# Shaping a minibinder against NIF3

A loop phenylalanine stands out in a largely helical site on bacterial NGG1p interacting factor 3 protein (NIF3). A 63-residue minibinder meets this site with two helices.

Target sequence: MYKICVMVPSPFLEPVKNAMFIAGAGRYGQYDCCCWQTLGTGQFRPLEGSTPFSGKSGEVHREETWKVEMICEKRFLKQVVQALRQAHPYEIPAFDLYPVKLSDPEE

Starting binder: SEEKKQIKISILKKGIKITKRRYAKARAEIKKDPNNEDARRRAYILAVILSLLLKILAEVQNQ

Computed backbone of the complex, before any changes:
């Protein structure tokens, strides 16, 4: 079992979530579409030679972002990561994968 | 605020353009090899994403 954590610009929140759900993330027992989301401010500075979706090379860019967390079974992980990359506007989306143990041993 | 609305519209339009480009690439890969299951899966997801983005754009423009 994995937890996927991805940073999403606010206008893309629902498309990214839906792509991940369709691919198999966020399934827990008799429930699907399971996630947690937290609104915050993301920042980065694009370096020379980059082609950023937002921001300008050499300047710290700040934008409204959501931290989205979903559980994901290992068997779906590859296709969920592919789906999130297709839905996310950035070429290099900020996301992490964490091995986790659930409190409920079902799925 | 009108400034935040216009920023959302600009970002959404840029995302739609990228999504359309990714969709066209997946469709071309399917045409080249109809048995490419990875490209078929990508095209399906991209079509769903594009539909959602167009709906969100229309809703933001209609605020």
């Amino acid at each position: 079992m994995y937890k996927i954590c991805v940073m999403v610009p606010s206008p893309f929140l629902e498309p990214v979530k839906n792509a991940m759900f369709i691919a198999g993330a966020g399934r827990y027992g008799q429930y699907d579409c399971c996630c947690w989301q937290t609104l915050g401010t993301g920042q980065f500075r694009p370096l020379e030679g980059s082609t950023p979706f937002s921001g300008k090379s050499g300047e710290v860019h700040r934008e409204e972002t959501w931290k989205v967390e979903m559980i994901c079974e290992k068997r779906f992980l590859k296709q969920v990561v592919q789906a999130l990359r297709q839905a996310h506007p950035y070429e290099i989306p900020a996301f992490d994968l964490y091995p986790v143990k659930l409190s409920d041993p079902e799925e | 605020s009108e400034e935040k609305k216009q920023i959302k519209i600009s970002i959404l339009k840029k995302g739609i353009k990228i999504t359309k480009r990714r969709y066209a690439k997946a469709r071309a890969e399917i045409k080249k090899d109809p048995n490419n299951e990875d490209a078929r899966r990508r095209a399906y997801i991209l079509a769903v994403i594009l539909s959602l983005l167009l709906k969100i754009l229309a809703e933001v423009q209609n605020q």

All structures and binding outcomes here are computed rather than measured. Each step makes one binder mutation in the current lead, the best design so far, and only improvements carry forward.

## D38E

What does lengthening this helix 2 acid do? Predicted binding holds steady. Aspartate hydrogen-bonds to target Q82 while glutamate only grazes it, suggesting that the bond contributes little.

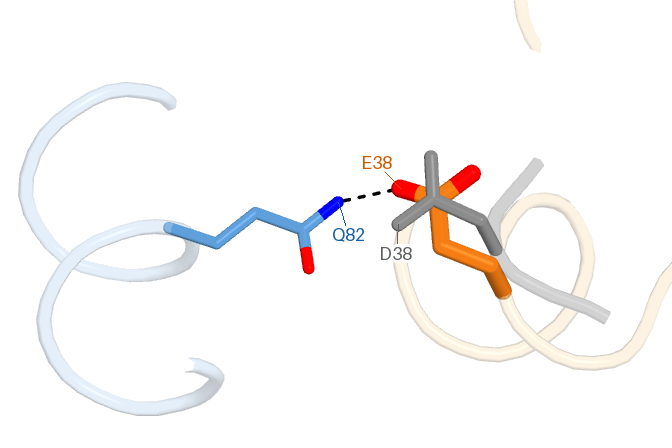
D38E beside target Q82, with the old side chain gray, the new one orange and target residues blue. Throughout, dashed lines are the polar contacts of just the one model drawn; the text counts only contacts that most of the models share.

## L53Y

How does tyrosine fare at this helix 2 position? It ranks lower. Leucine rests against target F12 and P15, whereas the variant cannot be placed reliably. A bulky ring with a polar tip may fit this nonpolar patch poorly.

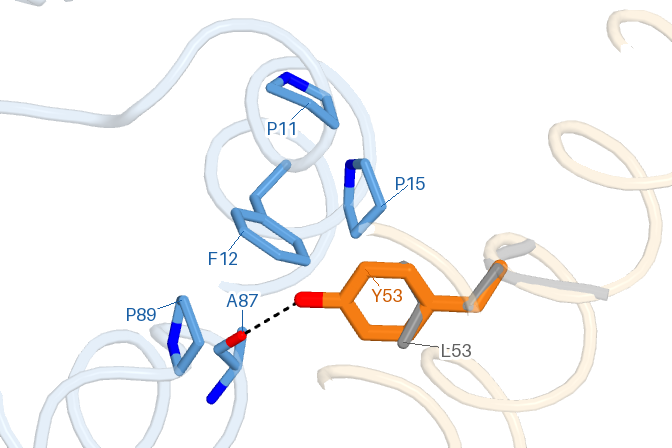
L53Y with target P11, F12, P15, A87 and P89.

## R42K

What comes of exchanging positive side chains on helix 2? The ranking hardly moves. Arginine lies against target Q82 and Q86, and lysine merely brushes Q86, so that packing appears dispensable.

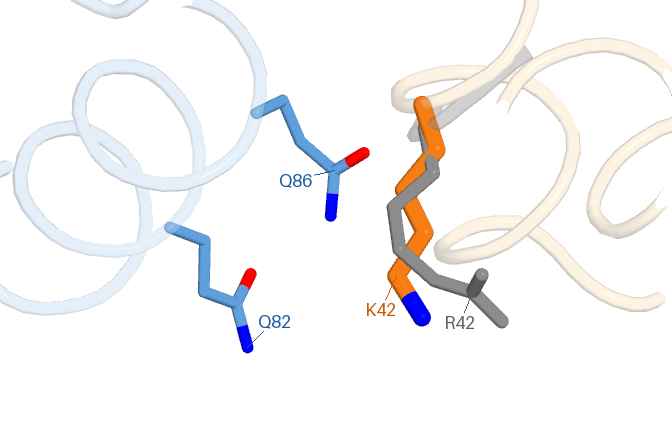
R42K beside target Q82 and Q86.

## R22E

What if this helix 1 charge is reversed? Computed binding goes down sharply. Arginine hydrogen-bonds to the backbone of target R85, Q86 and H88, where a helix ends. Glutamate cannot donate to backbone carbonyls, which may explain why the variant's position is uncertain.

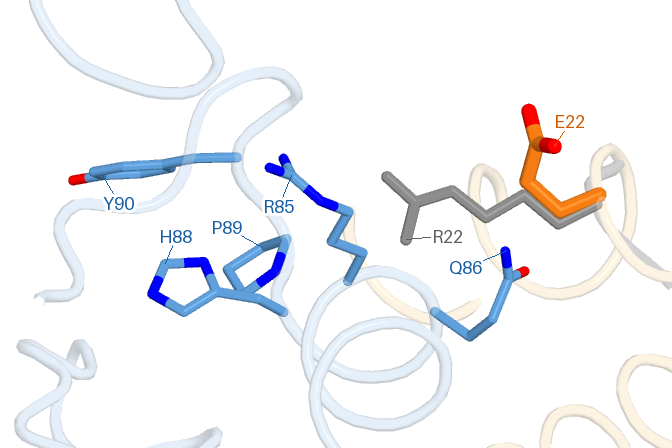
R22E laid onto the earlier pose, near target R85, Q86 and H88.

## D38L

How does a nonpolar residue compare with aspartate here? It ranks about the same. Leucine trades the hydrogen bond to target Q82 for a faint touch, again implying little need for that bond.

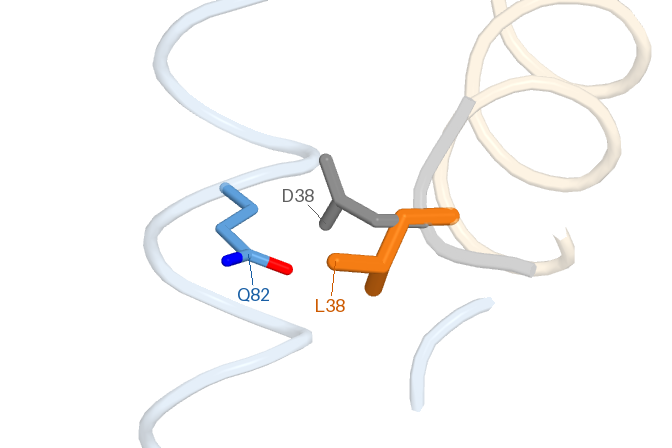
D38L beside target Q82.

## K8F

What happens when a ring replaces this helix 1 lysine? Predicted binding is essentially unchanged. Phenylalanine keeps lysine's contact with target P11 and adds S10, while binder V48 loses target I22. These changes may offset each other.

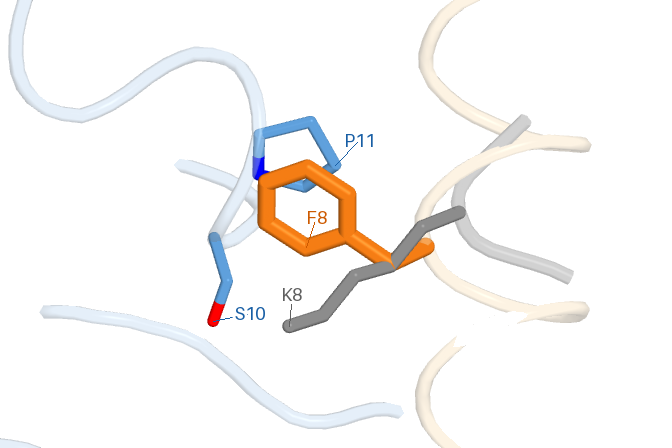
K8F with target S10 and P11.

## L46Q

What does an amide do at this helix 2 position? It brings a large predicted loss. Leucine leans on target Q86, but the variant has no dependable placement. Although Q86 has a polar tip, its methylene groups may favor a nonpolar neighbor.

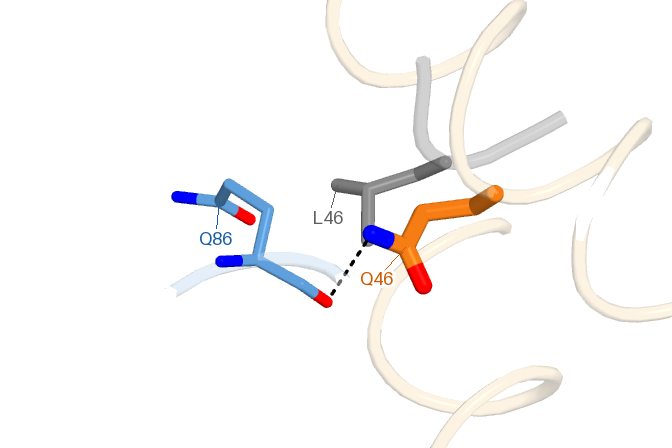
L46Q beside target Q86.

## I11L

Does moving a side-chain branch on helix 1 matter? Predicted binding is stronger, and I11L becomes the current lead. Leucine retains isoleucine's contacts with target F12 and F53 and also reaches P11. Branching farther from the backbone probably suits this cluster of rings.

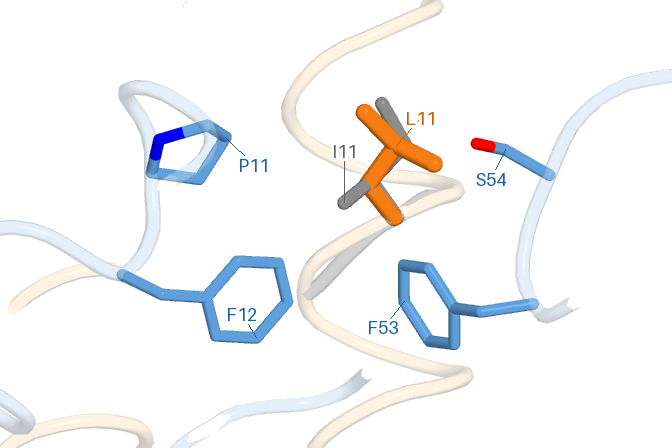
I11L with target P11, F12, F53 and S54.

## D38G

What if this side chain is removed? Computed binding stays level. In the current lead, aspartate only skims target Q82, so little seems lost when glycine makes no lasting contact.

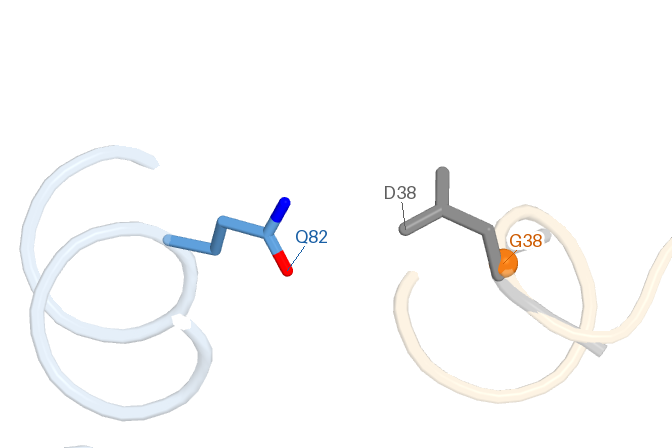
D38G near target Q82.

## K14T

How does threonine compare with this helix 1 lysine? It ranks far lower. Lysine lies along target F53, the loop phenylalanine, and hydrogen-bonds to its backbone. The variant's docking is uncertain, and threonine is probably too short to do both jobs.

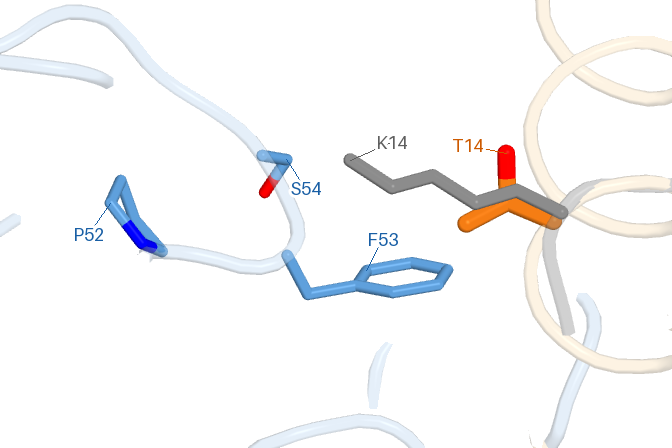
K14T laid onto the earlier pose, with target P52, F53 and S54.

## I49R

What follows from a long, charged residue here on helix 2? Predicted binding is much weaker. Isoleucine nestles against target A19, Q86 and A87, while the variant finds no convincing arrangement. This spot likely accommodates arginine's bulk and charge poorly.

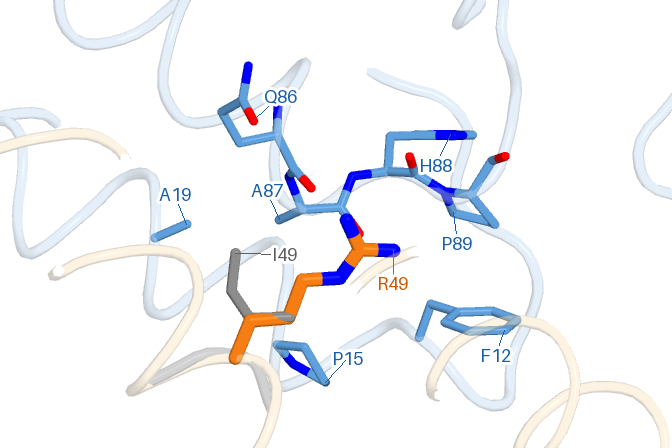
I49R laid onto the earlier pose, near target A19, Q86 and A87.

## R22M

How does a long but neutral side chain fare? The predicted loss is large. In the current lead, arginine bonds to the backbone of target Q86 and H88. Methionine lacks hydrogen-bond donors in its side chain and leaves the pose unresolved, suggesting that length alone is insufficient.

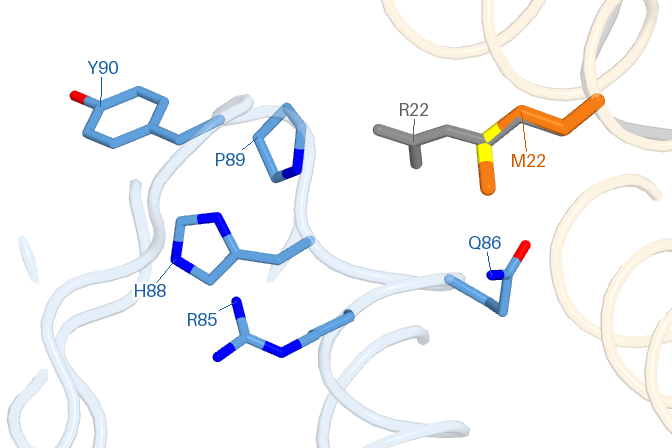
R22M laid onto the earlier pose, near target Q86 and H88.

## L11S

What does a small polar residue do here? Computed binding goes down. Serine scarcely reaches target P11, F12 and F53, which leucine covers. Elsewhere, binder D38 and R42 gain contact with target Q82, and binder Y44 with target I22, apparently without making up the difference.

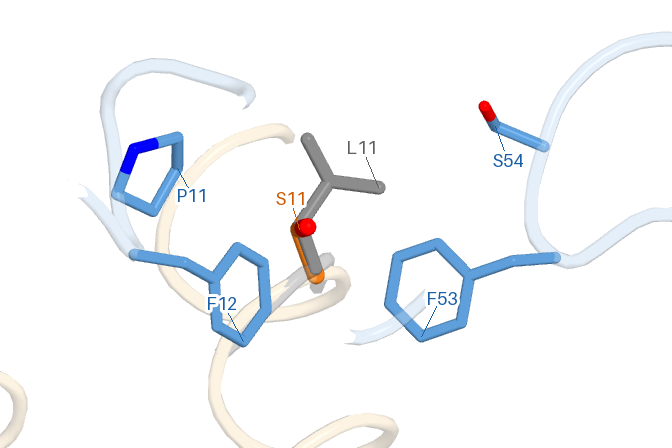
L11S with target P11, F12, F53 and S54.

## R22P

What if proline takes arginine's place? The variant ranks far lower, and its binding geometry is unclear. Proline cannot supply arginine's hydrogen bonds to the backbone of target Q86 and H88, and it may also distort helix 1.

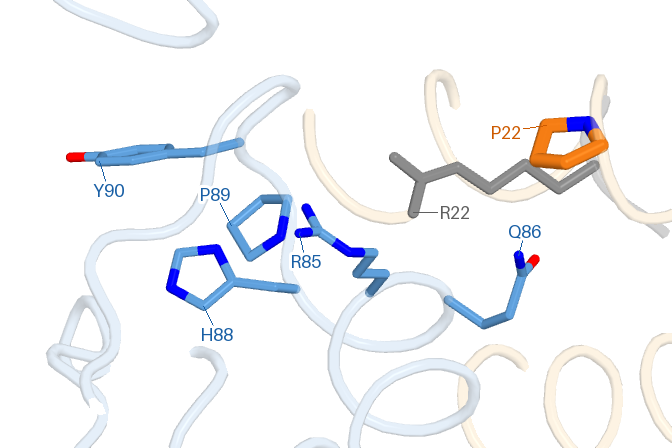
R22P laid onto the earlier pose, near target Q86 and H88.

## L11Y

How does a hydroxyl-bearing ring compare with this leucine? It gives a predicted gain, and the current lead now carries Y11. Tyrosine keeps the contacts with target P11, F12 and F53, extends to P9, S54 and E63, and hydrogen-bonds to H61 and E63. Its ring seems to suit the nonpolar cluster while delivering the hydroxyl to polar partners beyond.

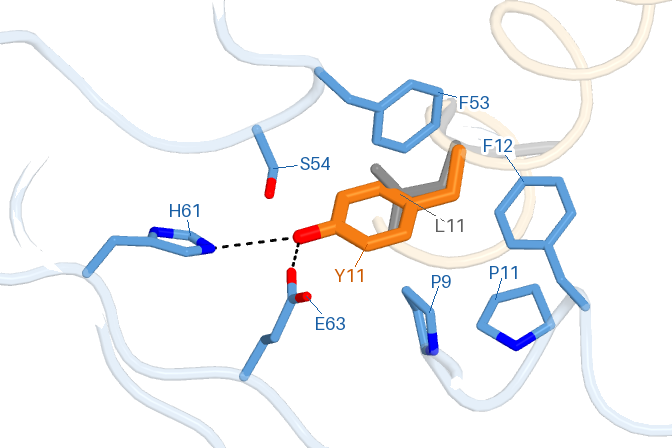
L11Y with target P9, P11, F12, F53, S54, H61 and E63.

## L12V

What comes of shortening the neighboring leucine? Predicted binding is far weaker. Leucine sits against target P11, whereas valine only brushes P11 and F12. Shorter reach may contribute, as may branching at the beta carbon, which helices tend to disfavor.

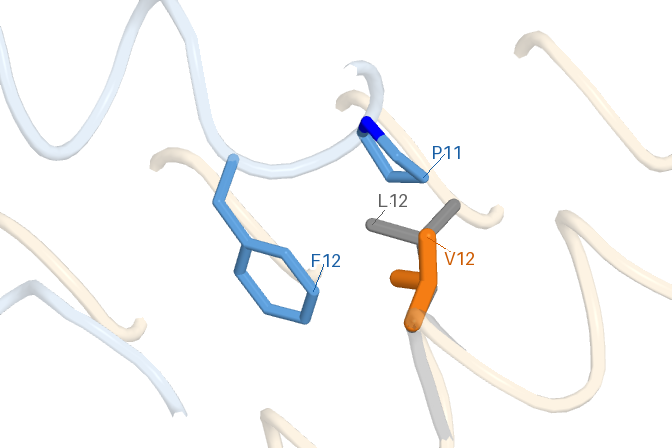
L12V beside target P11 and F12.

## I7F

What does a ring do earlier in helix 1? Computed binding goes down steeply. Neither side chain holds a contact with the target, so direct interactions do not explain this. The effect may be indirect, since binder K8 loses target P11 and binder Y11 loses its hydrogen bond to target H61.

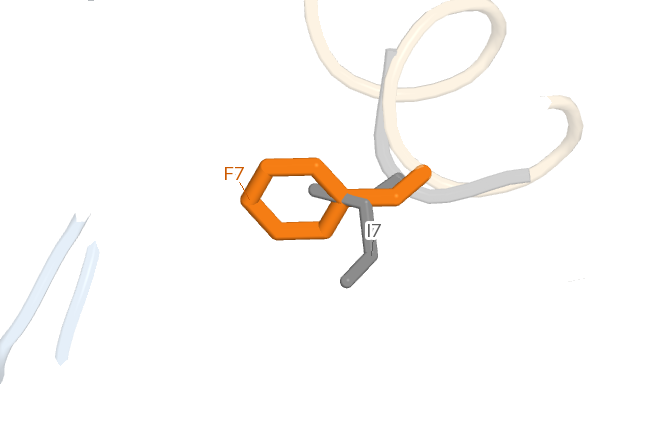
I7F, with no target residue close enough to draw.

## I49V

What if this isoleucine is trimmed by one carbon? The design ranks higher, and V49 joins Y11 in the current lead. Valine keeps target A87 but gives up A19 and Q86, while binder Y44 gains target I22 and binder I45 gains target A19. A smaller residue may let helix 2 settle more favorably.

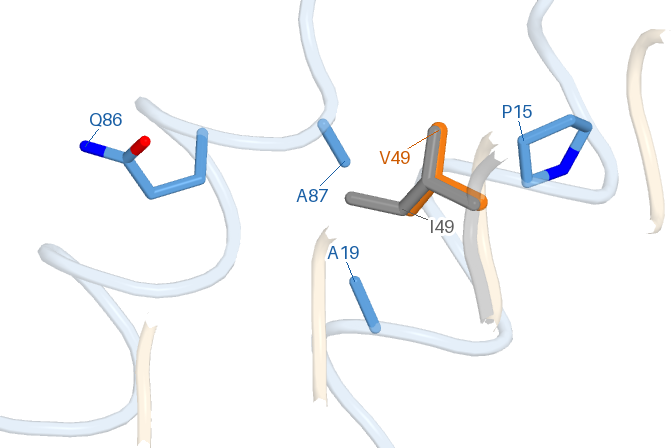
I49V with target P15, A19, Q86 and A87.

## L12I

How does leucine's isomer fare here? Predicted binding is weaker, so L12 stays. Isoleucine still meets target P11, but binder Y11 loses its packing against target P9, P11 and F12. As with valine, beta branching may be unfavorable, here perhaps by shifting the adjacent tyrosine.

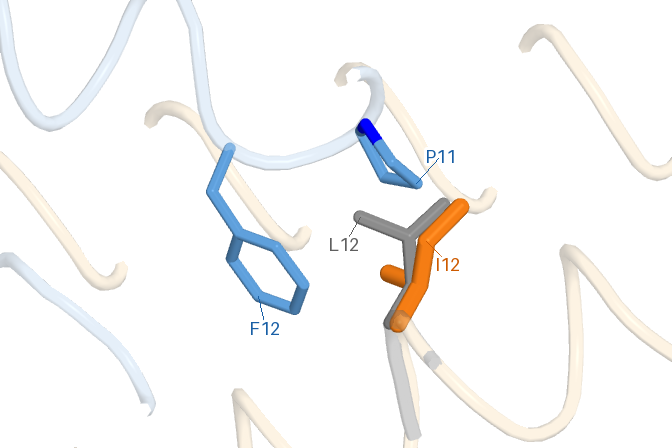
L12I beside target P11 and F12.

## What NIF3 wants from a binder

The best design in the series carries I11Y and I49V relative to the start. It ranks far higher than the starting binder, and its interface is predicted with confidence.

Its sequence: SEEKKQIKISYLKKGIKITKRRYAKARAEIKKDPNNEDARRRAYILAVVLSLLLKILAEVQNQ

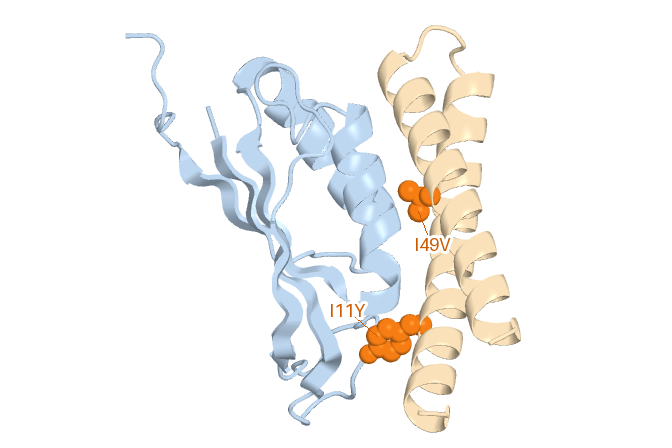
The whole final complex, with the target pale blue, the binder pale orange and the changed side chains, Y11 and V49, as orange spheres.

On binder helix 1, the predictions favor tyrosine at position 11, combining packing around target F12 and F53 with hydrogen bonds to H61 and E63. They also favor leucine at 12 against target P11, and long hydrogen-bond donors aimed at the target backbone: lysine at 14 for F53, and arginine at 22 for R85, Q86 and H88.

On helix 2, they favor nonpolar side chains of modest size: leucine at 46 against target Q86, valine at 49 against A87, and leucine at 53 against F12 and P15. Binder positions 8, 38 and 42 tolerate the mutations tried.

The changes to avoid in the binder, as modelled, are phenylalanine at 7, serine at 11, beta branching at 12, threonine at 14, loss of arginine at 22, glutamine at 46, arginine at 49 and tyrosine at 53.